# Substitutions in a minibinder for a flavin-dependent oxidoreductase

The target is an LLM class flavin-dependent oxidoreductase from Pseudomonadota.

Target sequence: MELGLFTQPVHRAEKPWATALAEDRESVLLAEKLGFSEVWIGEHFSTKAEQIPSPLMFLASLIEQTSTIRFATGVINLPYHHPVIVAAETAQFDQMSGGRLILGFGPGGLMSDAELFGMEDMPERYRVAMESIDIILALWNAEAPLRFDGEYFPMTLERRVWLSHGVGRMAQTFQKPHPPVALAMVGPGGQTAETIAERDFIPISANFVPVSNLVAQWQSYAQTRERLGKIADPSIWRVCRNVLVTDSDAQAQDILADPDGTFAYYYRYIRGVRQIEEFREHQDKPLPELNALLEVDVALEESVIAGSLASVQERLVDLVDQLGPFGTLVMVGQDWDDPVMWPTSMRRMAEEVMPVLTQHADQLK

Starting minibinder sequence: RTIVERLGAVSGNPEDFLFSAIFLLPYASDDELDDMIDLIEDARDENKDKPGYDEFYNDALDTVKLYRARR

All structures and outcomes here are computed rather than measured, so real binding may differ.

## Round 1

The starting design has no reliable placement on the target. What does R1E/L24I/D59A, altering its N-terminus, helix 2 and helix 4, do?

Prediction: The combination is computed to be unfavorable. The variant cannot be placed reliably either, so no contacts explain the result. The starting sequence remains the working design.

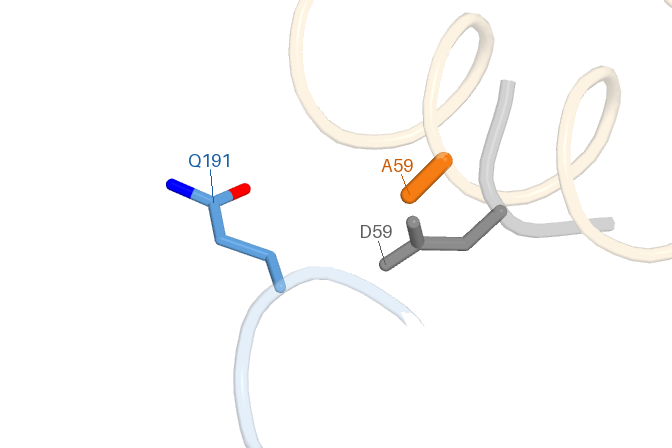
Binder substitution D59A near target Q191, with the old side chain gray, the new one orange and the target blue. Dashes in these pictures mark polar contacts in a single prediction; the description keeps to bonds found in a majority of the models.

## Round 2

Binder D16 and F19 lie in helix 2, with no established partners. How does D16L/F19Y fare?

Prediction: The modelled interface improves, and both substitutions enter the working design. L16 rests against target M111, and Y19 against target R274. Leucine probably suits a methionine neighbor better than a charged aspartate does, while a tyrosine ring can lie along an arginine. Their separate contributions are unknown.

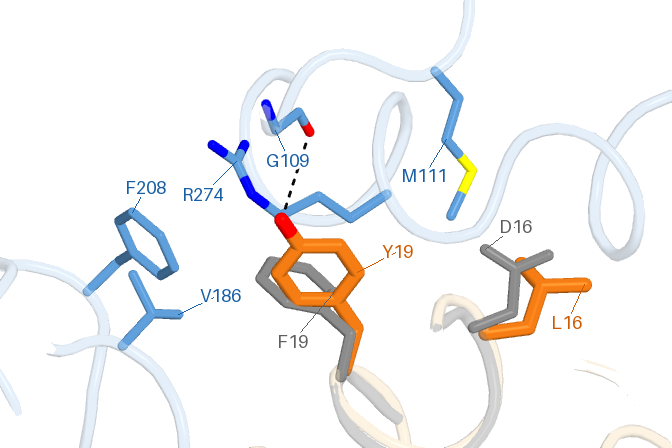
Binder D16L/F19Y with target M111, V186, F208 and R274.

## Round 3

Binder R6 in helix 1 forms a salt bridge with target E295, which L24 in helix 2 grazes. What follows from R6V/L24V?

Prediction: The calculation disfavors the pair, and the binder's position becomes uncertain. Valine cannot keep the salt bridge, a plausible cause, although shortening L24 may also matter.

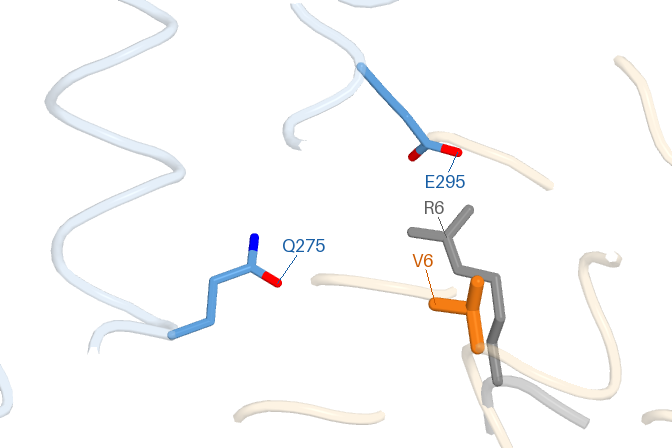
Binder R6V with target Q275 and E295.

## Round 4

Binder P26 in helix 2 brushes target P210. In helix 4, D59 skims target G189, G190 and Q191, while T63 sits against target P188. What is the effect of P26F/D59S/T63Y?

Prediction: The predicted effect is strongly negative, leaving no dependable binding mode. The two aromatic rings may be too bulky for positions so close to the target's prolines, but none of the substitutions is tested alone.

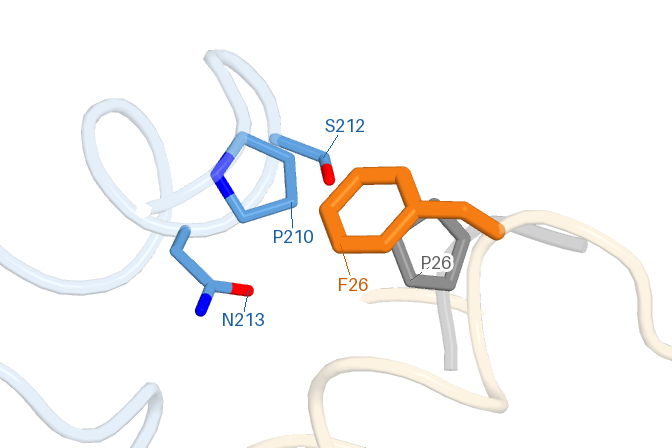
Binder P26F, overlaid on the earlier pose, with target P210, S212 and N213.

## Round 5

Binder E15 in helix 2 contacts target M111 and M122 and forms a salt bridge with R125. In helix 4, E55 meets target Q191, and F56 lies against target M122, P123 and Y126. How does E15D/E55K/F56N compare with the working design?

Prediction: The modelled interface deteriorates sharply, and its contacts can no longer be assigned. Aspartate may be too short to reach target R125, and asparagine gives up a broad nonpolar face. The charge reversal at binder position 55 could contribute too.

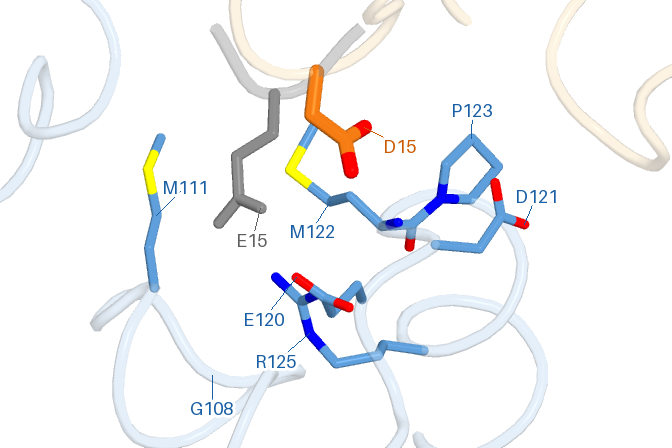
Binder E15D, superimposed on the earlier pose, with target M111, M122 and R125.

## Round 6

Binder L66 in helix 4 makes only glancing contact with target A216. What does L66A do?

Prediction: This single substitution is computed to be highly unfavorable, and the binder loses its defined placement. So light a contact does not explain the drop. Leucine may instead help hold the binder's helices together.

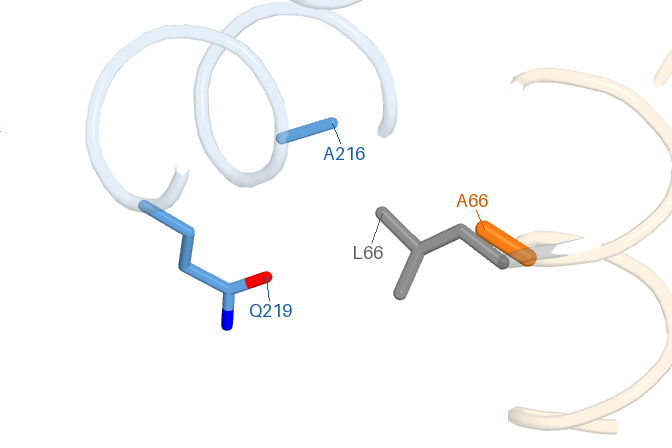
Binder L66A with target A216 and Q219.

## Round 7

Binder F23 in helix 2 leans on target R271 and R274, while loop residue P51 makes a backbone hydrogen bond to target R127. What happens with F23Q/P51D?

Prediction: The pair is strongly disfavored by the calculation, with no trustworthy arrangement of the complex. Glutamine probably cannot replace a flat ring against the arginines, and losing proline may also loosen the loop.

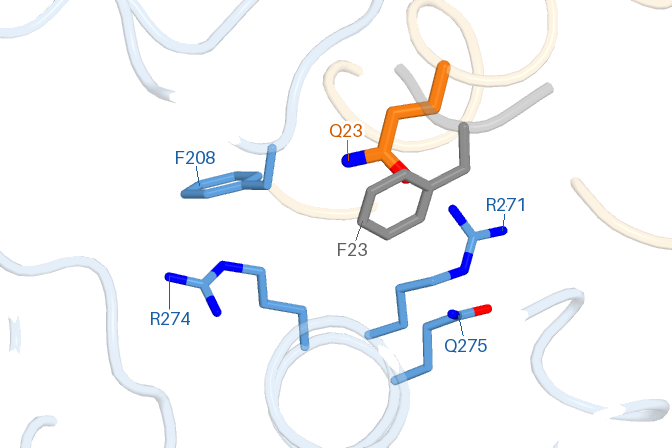
Binder F23Q, overlaid on the earlier pose, with target F208, R271 and R274.

## Round 8

Binder L18 and S20 in helix 2 have no consistent target partner, and E55 touches target Q191. How does L18R/S20T/E55N fare?

Prediction: A large negative effect is predicted, and the docking becomes unreliable. Arginine may bring charge into a nonpolar setting, or branched threonine may strain the helix, but the contacts do not identify a cause.

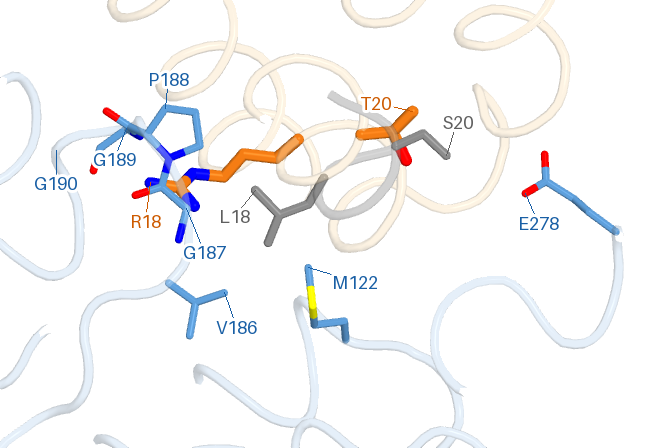
Binder L18R/S20T, superimposed on the earlier pose, with target M122, P188 and E278.

## Round 9

Binder V10 in helix 1 contacts target E278, and F56 covers target M122, P123 and Y126. What comes of V10L/F56L?

Prediction: The modelled interface deteriorates greatly and has no settled geometry. Both variants that replace F56 fare poorly, suggesting that its ring matters beyond being hydrophobic, though each carries other substitutions.

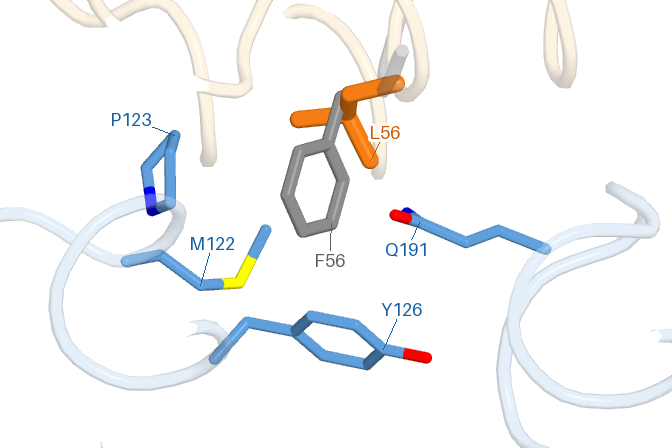
Binder F56L, overlaid on the earlier pose, with target M122, P123 and Y126.

## Round 10

In binder helix 2, L24 grazes target E295 and Y27 rests on target V298. Binder L66 lightly touches target A216. What does L24Y/Y27K/L66N do?

Prediction: The set is computed to be very unfavorable, with no reliable fit to the target. Given round 6, losing L66 might be enough, although removing the Y27 ring or enlarging L24 could add to the cost.

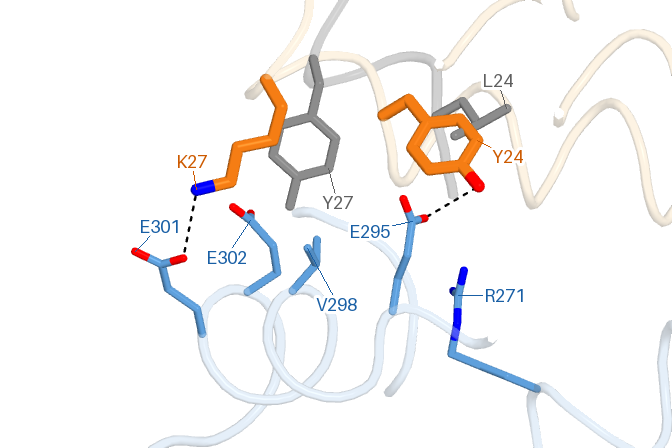
Binder L24Y/Y27K with target R271, E295, V298 and E301.

## Round 11

Binder E15 lies along target M111 and M122 and pairs with target R125. What is the effect of E15I alone?

Prediction: The calculation disfavors it, and the binder's placement is uncertain. Isoleucine offers nonpolar surface to the methionines but no charge for the arginine, so the missing salt bridge is a likely reason.

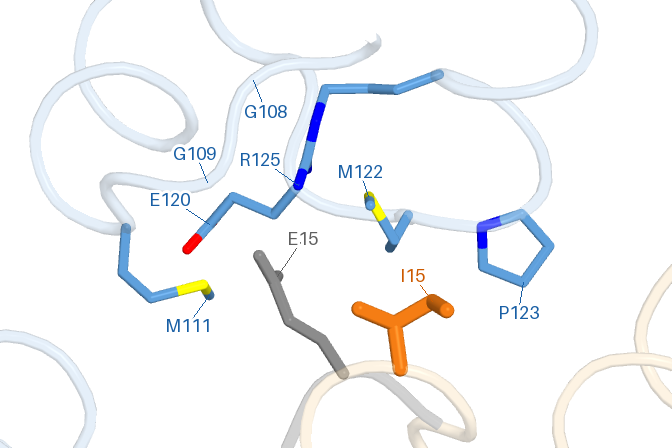
Binder E15I with target M111, M122 and R125.

## Round 12

Binder Y19 in helix 2 lies against target R274. How does Y19R fare?

Prediction: The predicted effect is severely negative, and no clear binding mode survives. The substitution removes an aromatic ring and probably sets a positive charge beside the target's arginine, trading close packing for repulsion.

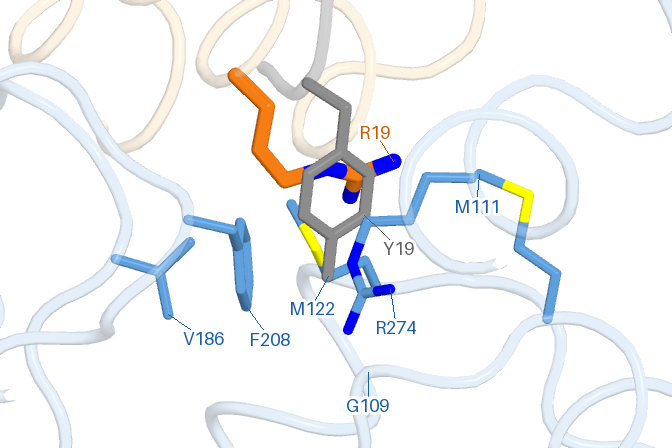
Binder Y19R, superimposed on the earlier pose, with target V186, F208 and R274.

## Round 13

Binder S20 lacks a persistent partner, F23 contacts target R271 and R274, and D59 skims target G189 to Q191. What follows from S20D/F23T/D59H?

Prediction: The combination is heavily disfavored by the calculation, leaving the complex poorly defined. As in round 7, a polar residue replaces F23, which fits a need for the ring without isolating it.

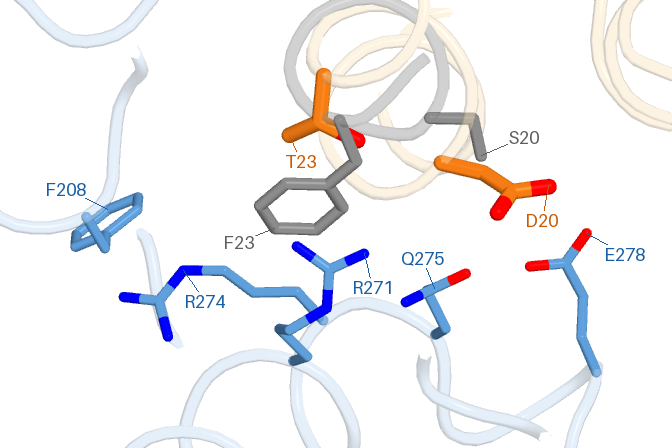
Binder S20D/F23T, overlaid on the earlier pose, with target R271, R274 and E278.

## Round 14

Binder E15 still touches target M111 and M122 and bridges to R125. What happens with E15L?

Prediction: The modelled interface deteriorates markedly, with no dependable contacts. Leucine suits helices well, so this result and E15I together point toward loss of the carboxylate more than helix disruption.

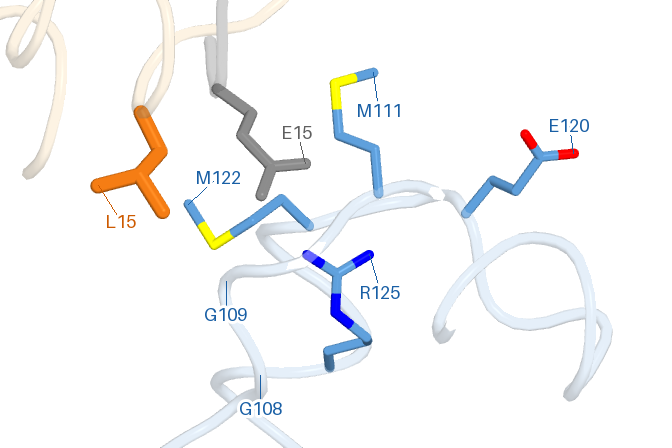
Binder E15L with target M111, M122 and R125.

## Round 15

Binder L18 in helix 2 makes no lasting contact with the target. What does L18M do?

Prediction: The substitution is computed to be favorable and joins the working design. M18 now reaches target M122, probably because its longer, flexible side chain extends farther while staying nonpolar.

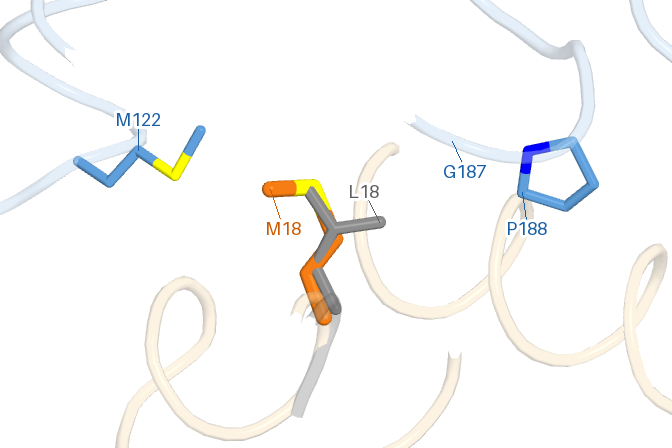
Binder L18M with target M122, G187 and P188.

## Round 16

Binder loop residue P51 has a backbone hydrogen bond to target R127. How does P51L fare?

Prediction: The calculation strongly disfavors it, and the binder is no longer placed with confidence. Proline's rigidity may hold the loop in a shape that presents the backbone to R127 in this sequence.

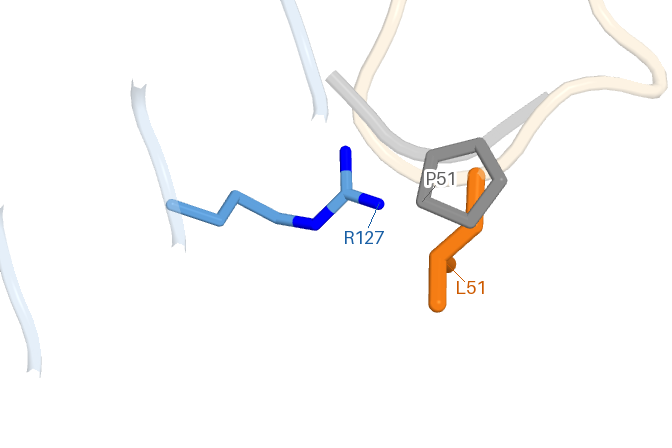
Binder P51L, superimposed on the earlier pose, with target R127.

## Round 17

Binder P51 bonds through its backbone to target R127. In helix 4, E55 and R70 just brush target Q191 and S212, respectively. What comes of P51L/E55D/R70S?

Prediction: The predicted effect is strongly positive, and all three substitutions are kept. L51 rests against target R127, while D55 and S70 retain only faint contact with the same partners. Elsewhere, binder Y19 gains target F208, F23 gains I270, and L25 gains P210. Binder M18, Y19 and I22 lose target M122, M111 and V186, respectively.

Since P51L alone is disfavored, E55D, R70S or both must account for the reversal, and proline is not indispensable here. The shorter side chains may let the binder settle differently, though their own contacts do not explain the gain.

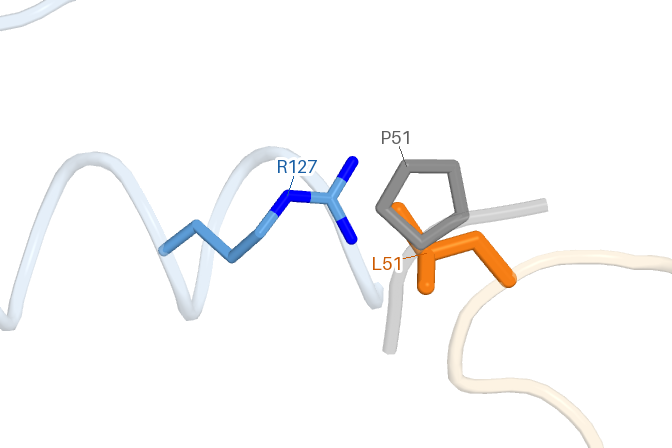
Binder P51L with target R127.

## What the predictions favor

The best design overall is that of round 17, carrying D16L/L18M/F19Y/P51L/E55D/R70S. It is computed to be far more favorable than the start and has a confidently predicted interface.

Final sequence: RTIVERLGAVSGNPELFMYSAIFLLPYASDDELDDMIDLIEDARDENKDKLGYDDFYNDALDTVKLYRASR

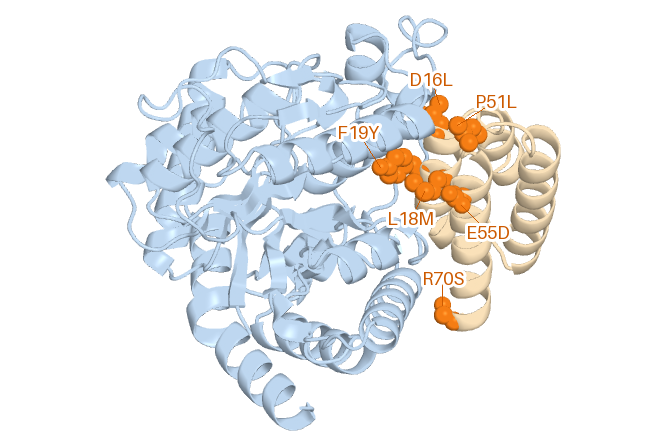
The final complex, with the target pale blue, the binder pale orange and side chains that differ from the start as orange spheres.

Binder helix 2 carries much of the interface. The predictions favor glutamate at position 15 for target R125, nonpolar leucine at 16 beside target M111, and aromatic rings at 19 and 23 against target F208 and R274. Methionine is favored at 18, although its target contact does not persist. Binder Y27 hydrogen-bonds to target R271 and E301, and R6 in helix 1 pairs with target E295.

In helix 4, the favored design keeps aromatic F56 on target M122 and P123, nonpolar L66 on target P188, and hydrogen bonds from Y53 and T63 to target D121 and N213.

Single substitutions argue most directly against an aliphatic residue at binder position 15, arginine at 19 and alanine at 66. Combined substitutions also caution against removing the rings at 23, 27 and 56 or adding bulk at 26 and 63. Leucine at 51 is favored only in the company of E55D/R70S.